Reshaping a Minibinder Against SixA

The target is the phosphohistidine phosphatase SixA from Chromatiales.

Target sequence: MDLLIIRHAAAENREEFARLGRPDSERPLTRRGIDRMQMAARGLTTMALPIERLVSSPAVRAMQTAEIVAPALECREIESEGVFAPETPVNLAVEWLRKQPRVEGMAVVGHEPHIGQLAETLIAGRPGGNMPMKKGGMMLVRFDNAIGYGSGKLVWALPPAVLRALAD

Starting binder sequence: SKELLKLLKEAVDIAEKILKQNPDANVAVGYGDDDFWIVITVSKPSKEKLEKVIESIKEFEGKIDKVRFAIIDKDGNIKYETEKKK

Folding the sequences together gives this model.
């Protein structure tokens, strides 16, 4: 099974958004974040990844990112799962993934540092020195067997600039 | 671009071949300093293990422009790295 791990695109400034009195979970993508992520999604299309499910953190910025990449992944539905929300324990995301029916590929949209720690836990068995991702960046992790702690192999990690360059 | 996509696919293909030759390592494609990188992670790098992985790298080293190779340990310490062309 392939797991595509996506960091949400550039969002509005946290401090400025907080002054509106709205929850941080409602903080949206910037216009520039949307435009750049749309180009990255066009690059993602060229890779023809066999993704069957698209799952997102419930945060607005993550759901908006998932909406942008969904056509590129040929996913009609976006599932929302709280285990990918920021500041959620990484082991809850691992346990959720372990319970899923096996599919050829799944994509997840989340937040740093959570998704970097998730990737490291899946590959190395524990969170540790971080596997940082840029906003709009992606990692492909492959599981020859059941999803679990240390059972994944990193296939590639690509920054958003490279993903955009694939579109040209 | 078509050129960049082709280069990425070639890098992934090479990484898979090196992984088959070194099944106890992790081999991944990354991008940095204007090059694709094939990064081989060896958890417990002995001299013998590093020499075997370097031998696998040398089969492909220099055959594809804009693709470089590195061997790192589990802590991220660089054990081997190809030089940048130009």
């Amino acid at each position: 099974m392939d797991l595509l791990i996506i960091r949400h695109a550039a969002a509005e400034n946290r401090e400025e958004f907080a002054r509106l009195g709205r929850p941080d979970s409602e903080r949206p993508l910037t216009r520039r974040g949307i435009d750049r992520m749309q180009m990255a999604a066009r690059g993602l299309t060229t890779m023809a990844l066999p993704i069957e499910r698209l799952v997102s953190s419930p945060a607005v910025r993550a759901m908006q990112t998932a909406e942008i990449v969904a056509p590129a992944l040929e996913c009609r539905e976006i599932e929302s799962e709280g285990v990918f929300a920021p500041e959620t324990p990484v082991n809850l995301a691992v346990e959720w993934l372990r319970k899923q029916p096996r599919v050829e590929g799944m994509a997840v949209v989340g937040h740093e540092p959570h998704i970097g720690q998730l990737a490291e836990t899946l590959i190395a068995g524990r969170p540790g020195g971080n596997m940082p991702m840029k906003k709009g960046g992606m990692m492909l992790v492959r599981f020859d067997n059941a999803i679990g702690y240390g059972s994944g192999k990193l296939v590639w990690a690509l920054p958003p600039a490279v993903l955009r360059a694939l579109a040209d | 671009s078509k050129e960049l996509l082709k280069l990425l696919k070639e890098a992934v293909d090479i990484a898979e071949k090196i992984l088959k030759q070194n099944p106890d390592a992790n081999v991944a494609v990354g991008y940095g300093d204007d090059d694709f990188w094939i990064v081989i992670t060896v958890s417990k790098p002995s001299k013998e293990k590093l020499e075997k992985v370097i031998e696998s790298i040398k089969e492909f080293e220099g055959k594809i422009d804009k693709v470089r190779f590195a061997i790192i340990d589990k802590d991220g310490n660089i054990k081997y790295e190809t030089e940048k062309k130009k």

All structures here are computed, so every effect on binding is a prediction rather than a measurement.

We begin with V12I, judged against the starting design as our reference. Val12, in the binder's first helix, only grazes the target's Val155 and Trp156. Is complex formation favoured or disfavoured by this mutation?

Prediction: Favoured, and V12I enters the reference. Ile12 now rests against the target's Trp156. Its one extra carbon probably closes a gap that valine leaves beside the indole ring.

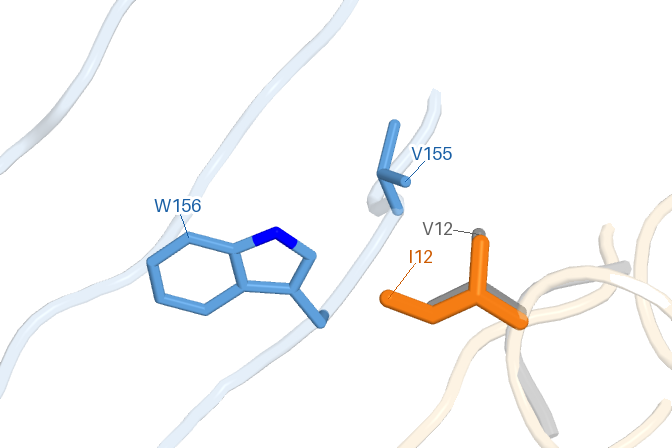
V12I beside the target's Val155 and Trp156, with the old side chain gray, the new one orange and target residues blue. In every panel, a dashed line is a polar contact in that particular model; the text counts only contacts that most of the models share.

The binder's Tyr31, on its first strand, lies against the target's Pro159 and Val162. Can you tell me whether Y31I damages the interface?

Prediction: Yes, binding likely suffers badly, so Tyr31 stays. The variant cannot be placed reliably on the target. Isoleucine is hydrophobic, but its short, branched shape may be a poor substitute for a broad ring.

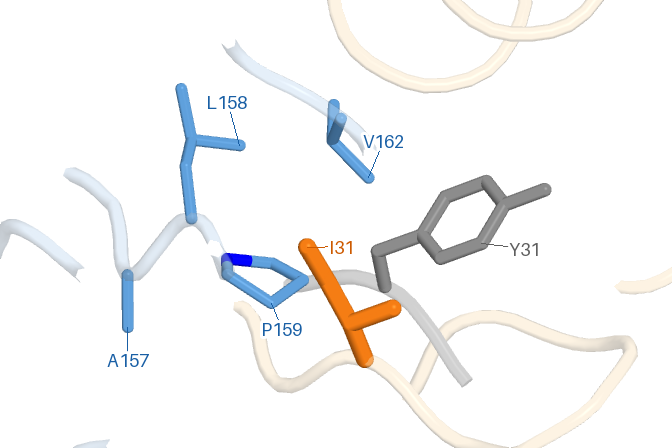
Y31I with the target's Ala157, Leu158, Pro159 and Val162.

Leu8, in the binder's first helix, nestles among the target's Met47, Leu158 and Leu166. Does L8Y do anything to binding at all?

Prediction: Yes, it weakens it greatly, and we keep leucine. No dependable bound arrangement emerges. Plausibly, this nonpolar hollow fits leucine but cannot comfortably take a longer, rigid side chain with a polar tip.

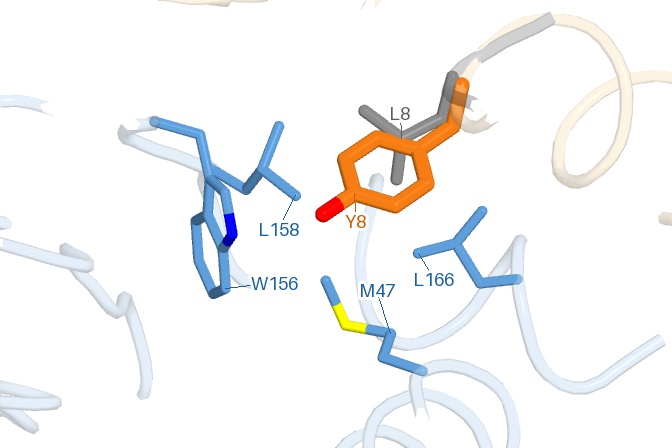
L8Y with the target's Met47, Trp156, Leu158 and Leu166.

Y31A replaces the binder ring that covers the target's Pro159 and Val162 with a methyl group. Suppose we need a binder at least as good as the reference. Does this variant clear that bar?

Prediction: No, it falls far short and is set aside. Ala31 still touches Pro159 but no longer reaches Val162. A new contact between the binder's Ser1 and the target's Asp168 apparently cannot make up for the lost ring.

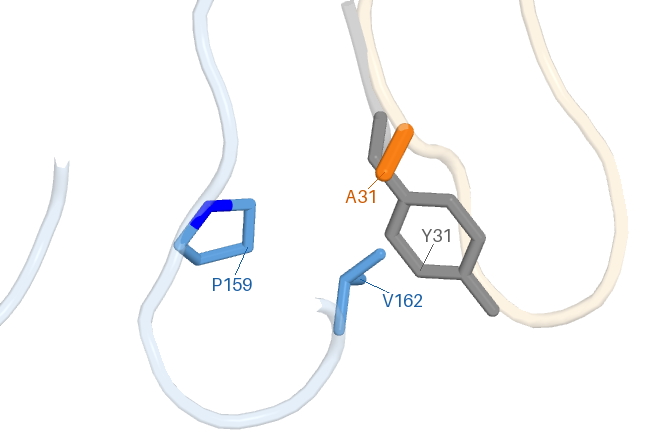
Y31A with the target's Pro159 and Val162.

Return to the binder's Ile12, which leans on the target's Trp156. Would you say I12Y weakens or strengthens the grip?

Prediction: It weakens it sharply, so Ile12 remains. The modelled complex is too uncertain to show new contacts. Since isoleucine improves on valine, the likely reading is that there is room for a little more bulk, but not for tyrosine.

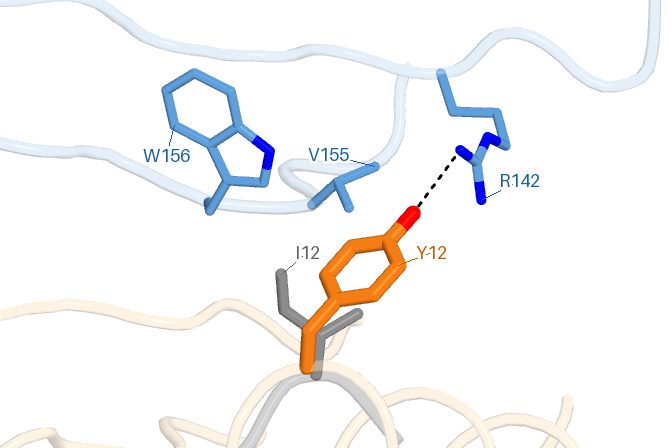
I12Y with the target's Arg142, Val155 and Trp156.

Y31K puts a long, flexible, positively charged side chain where the binder's tyrosine meets the target's Pro159 and Val162. Does that favour or disfavour the complex?

Prediction: It strongly disfavours it, and the reference is unchanged. No trustworthy placement is found for the binder. Lysine offers no flat face, and holding its charge against these nonpolar residues would probably be costly.

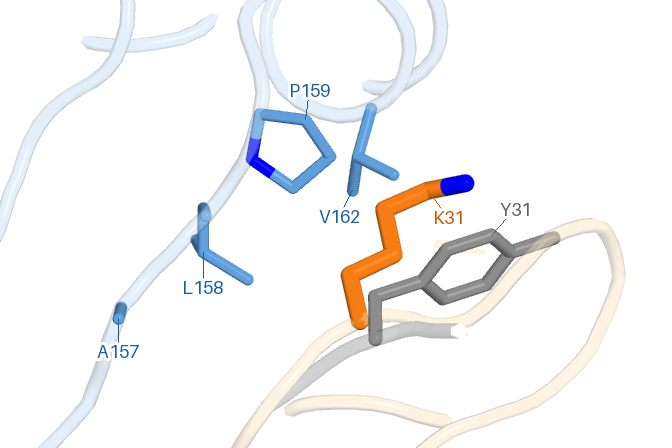
Y31K, laid onto the earlier design's pose, with the target's Ala157, Leu158, Pro159 and Val162.

Lys74 sits in a binder loop and makes no lasting contact with the target. Do you think K74Y damages the interface?

Prediction: No, it likely benefits binding, and the reference becomes V12I/K74Y. Tyr74 just brushes the target's Asn130, which hardly explains the gain. Trading a charge for a more hydrophobic side chain at the rim of the interface may contribute.

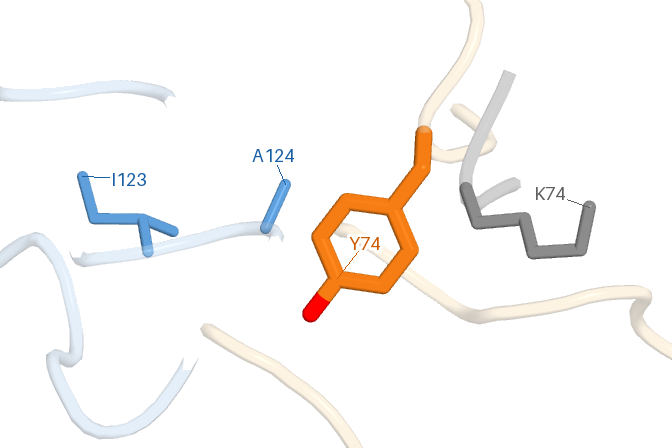
K74Y with the target's Ile123 and Ala124.

Now consider Y31W, which swaps the binder's tyrosine against the target's Pro159 and Val162 for tryptophan. Does it make any difference to binding?

Prediction: Yes, it strengthens it, making V12I/Y31W/K74Y the reference. Trp31 keeps both partners and probably covers them more fully. Aromatic faces stack well on proline, which would also explain why isoleucine, alanine and lysine fare so poorly here.

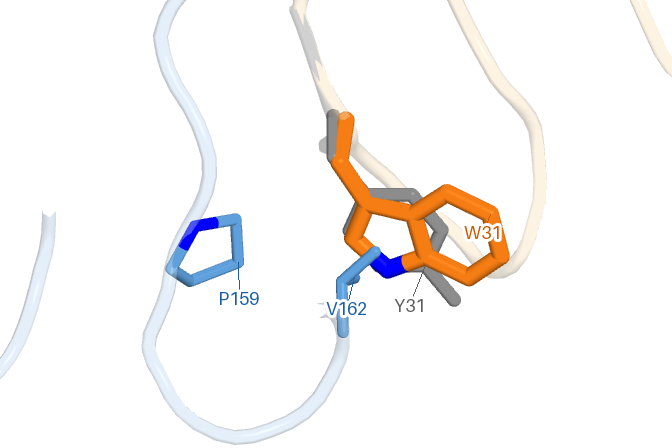
Y31W with the target's Pro159 and Val162.

In this reference, the binder's Leu8 contacts the target's Leu158 and Leu166. If we make L8Y on this background, is the variant at least as good?

Prediction: No, it falls well short, and Leu8 is retained. This time we can see Tyr8 pressing against the target's Met47, Trp156 and Leu158 and hydrogen bonding to Trp156, while the Leu166 contact is gone. Leucine's fit seems to matter more than the added interactions.

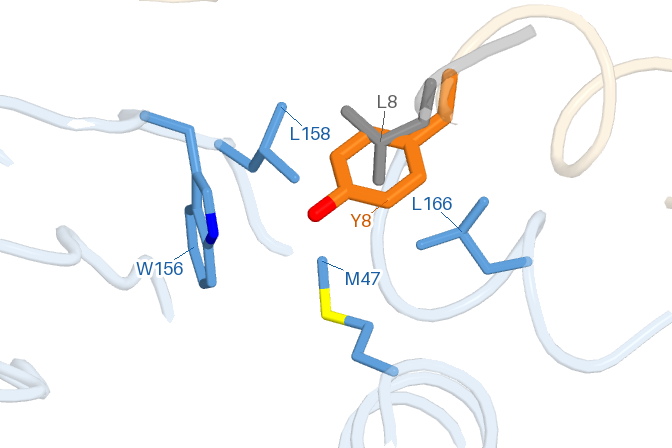
L8Y on the updated background, with the target's Met47, Trp156, Leu158 and Leu166.

Glu16, further along the binder's first helix, forms a salt bridge with the target's Arg142. Does E16F loosen or tighten the binder's hold?

Prediction: It loosens it considerably, so we keep Glu16. Phe16 finds no stable partner on the target. Although aromatic rings can stack on arginine, this site appears to depend on the pairing of opposite charges.

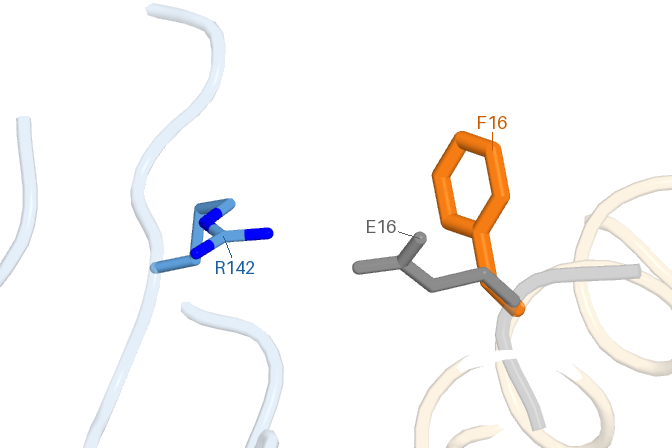
E16F with the target's Arg142.

Val29, on the binder's first strand, makes backbone-to-backbone hydrogen bonds with the target's Val155 and Ala157. Is complex formation favoured or disfavoured by V29A?

Prediction: Heavily disfavoured, and Val29 stays. The variant has no convincing docked position. Alanine has the same backbone groups, but valine's branched side chain suits a strand better, so it may hold those groups in the shape needed for pairing.

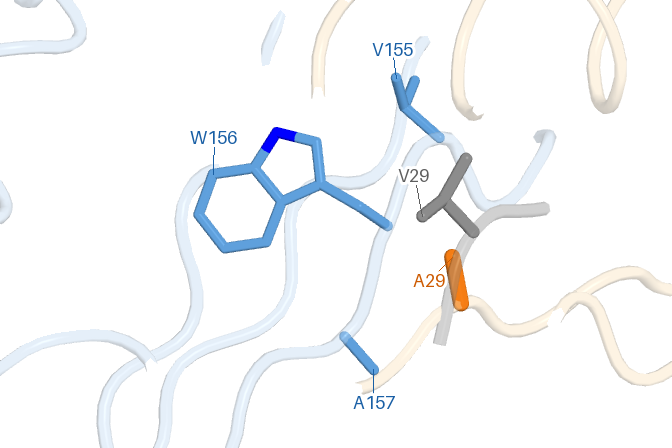
V29A with the target's Val155, Trp156 and Ala157.

On the same binder strand, Val27 makes only glancing contact with the target's Leu154 and Val155. Would V27R harm the interface?

Prediction: Yes, binding likely suffers severely, and the mutation is dropped. Arg27 hydrogen bonds to the Leu154 backbone, and the binder's Val29 gains contact with the target's Trp156. However, the binder's Ser1, Leu8 and Glu16 lose their respective links to the target's Asp168, Leu166 and Arg142. Accommodating arginine may shift the binder's first helix.

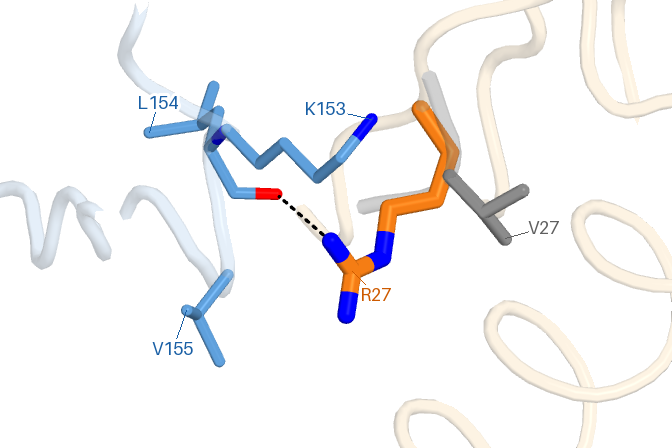
V27R with the target's Lys153, Leu154 and Val155.

Next door, the binder's Asn26 hydrogen bonds to the backbone of the target's Leu154. Does N26M affect binding at all?

Prediction: Yes, it weakens it greatly, so Asn26 remains. Met26 reaches the target's Ile123 but gives up that bond. Also lost are the binder's Pro23 hydrogen bond to the target's Lys153 and its Tyr74 contact with the target's Ala124. Asparagine's amide probably anchors this end of the strand.

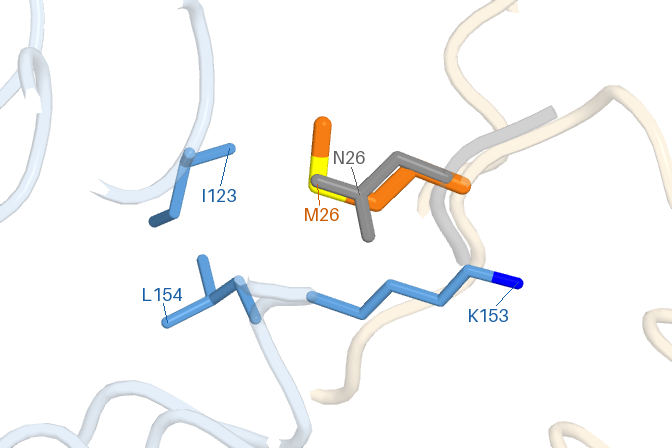
N26M with the target's Ile123, Lys153 and Leu154.

In the current reference, the binder's loop residue Tyr74 rests on the target's Ala124. We want something at least as good, so does Y74L clear the bar?

Prediction: Yes, it roughly matches the reference, though without a gain Tyr74 stays. Leu74 has no persistent target contact. The ring thus looks dispensable, and the earlier benefit may owe more to removing lysine.

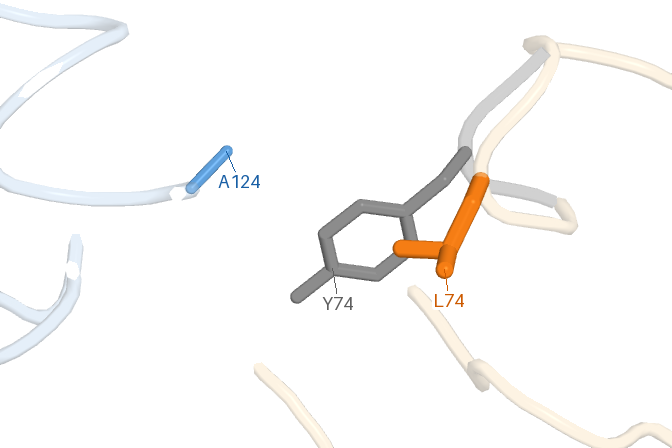
Y74L with the target's Ala124.

Ala25, in the loop before the binder's first strand, hydrogen bonds through its backbone to the target's Lys153. Would you expect A25M to weaken or strengthen the grip?

Prediction: It strengthens it, and A25M joins the reference. Met25 itself only skims Lys153, but the binder's Leu19 now settles against that lysine, while its Ser1 loses a backbone hydrogen bond with the target's Leu166. The benefit may come from a local rearrangement, though the contacts leave the cause unclear.

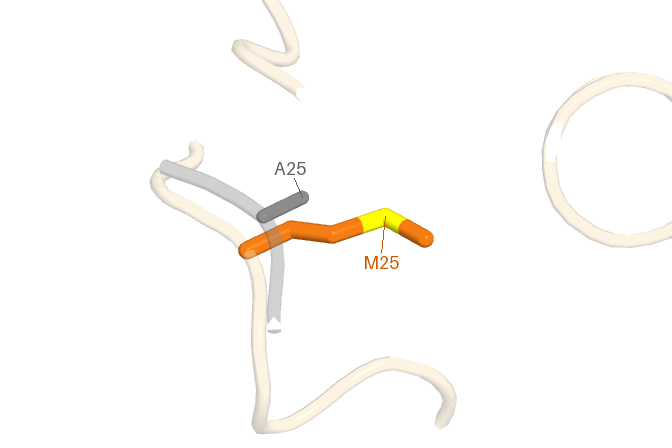
A25M, with no target residue near enough to be drawn.

L19N places a polar amide where Leu19, in the binder's first helix, lies against the target's Lys153. Is complex formation favoured or disfavoured?

Prediction: Neither, it is essentially unaffected, and Leu19 is kept. Asn19 hydrogen bonds to Lys153. Elsewhere, the binder's Ser1 regains its bond with the target's Leu166, and its Leu8 touches the target's Met47. Lysine has both a hydrocarbon stem and a charged tip, so either kind of partner may serve.

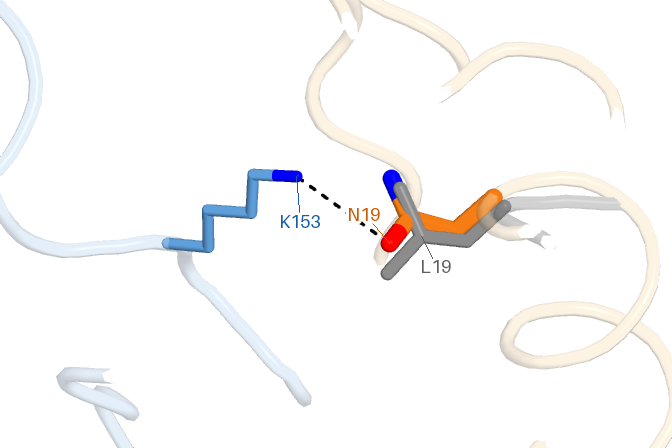
L19N with the target's Lys153.

Glu59, in the binder's second helix, has no regular partner on the target. Does reversing its charge with E59K damage the interface?

Prediction: No, binding likely holds, and the reference stands. Lys59 also stays clear of the target, which probably explains the tolerance. The binder's Ser1 and Leu8 again pick up the target's Leu166 and Met47, respectively, with no evident benefit.

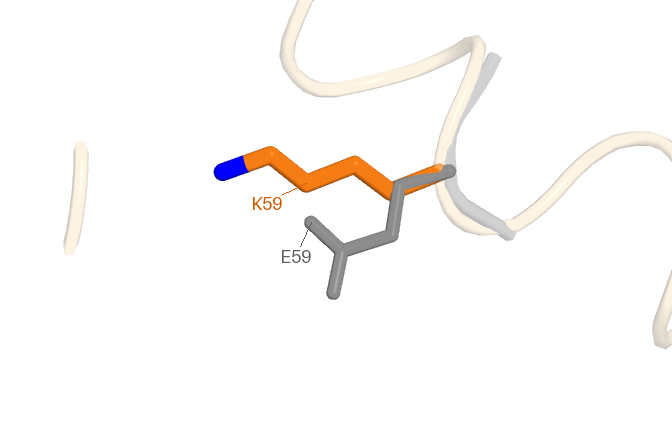
E59K, with no target residue close enough to show.

Lys6 belongs to the binder's first helix but does not consistently touch the target. Does K6S do anything to binding?

Prediction: Not really, it is neutral and is not carried forward. Ser6 makes no lasting contact either, although the binder's Ser1 recovers its backbone bond with the target's Leu166. Position 6 presumably faces away from the interface.

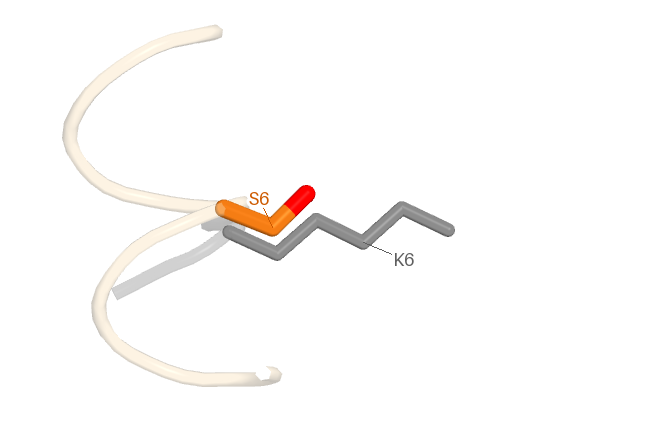
K6S, with no target residue within drawing distance.

The best design overall is V12I/A25M/Y31W/K74Y, which has a confidently modelled interface and is predicted to bind far better than the start.

Final binder sequence: SKELLKLLKEAIDIAEKILKQNPDMNVAVGWGDDDFWIVITVSKPSKEKLEKVIESIKEFEGKIDKVRFAIIDYDGNIKYETEKKK

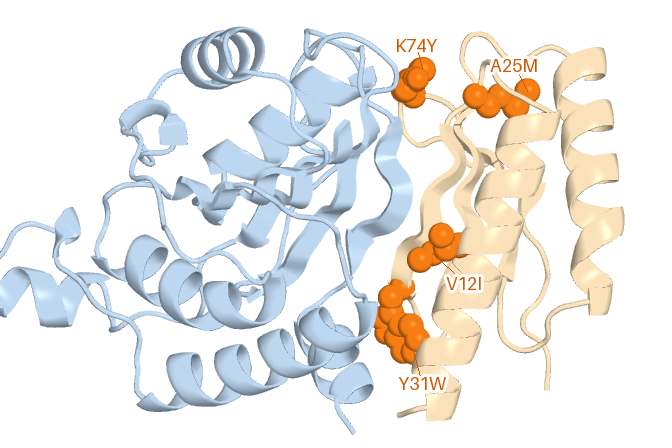
The whole final complex, with the target pale blue, the binder pale orange and the side chains changed by V12I/A25M/Y31W/K74Y as orange spheres.

So what does SixA want from a binder? The predictions favour a strand paired with the target's Leu154 to Ala157, secured by the binder's Val29 backbone and Asn26 amide. They favour a broad aromatic at binder position 31, with tryptophan the best tried, over the target's Pro159 and Val162. Along the binder's first helix, they favour well-fitted aliphatic side chains: Leu4, Leu5 and Leu8 around the target's Leu166, and Ile12 on the target's Trp156. The binder's Glu16 supplies a negative charge for the target's Arg142.

At the binder's edges, the predictions prefer methionine to alanine at 25 and accept tyrosine or leucine at 74 and leucine or asparagine at 19. They argue against tyrosine at 8 or 12, arginine at 27 and alanine at 29, and against giving up the acid at 16, the amide at 26 or the ring at 31.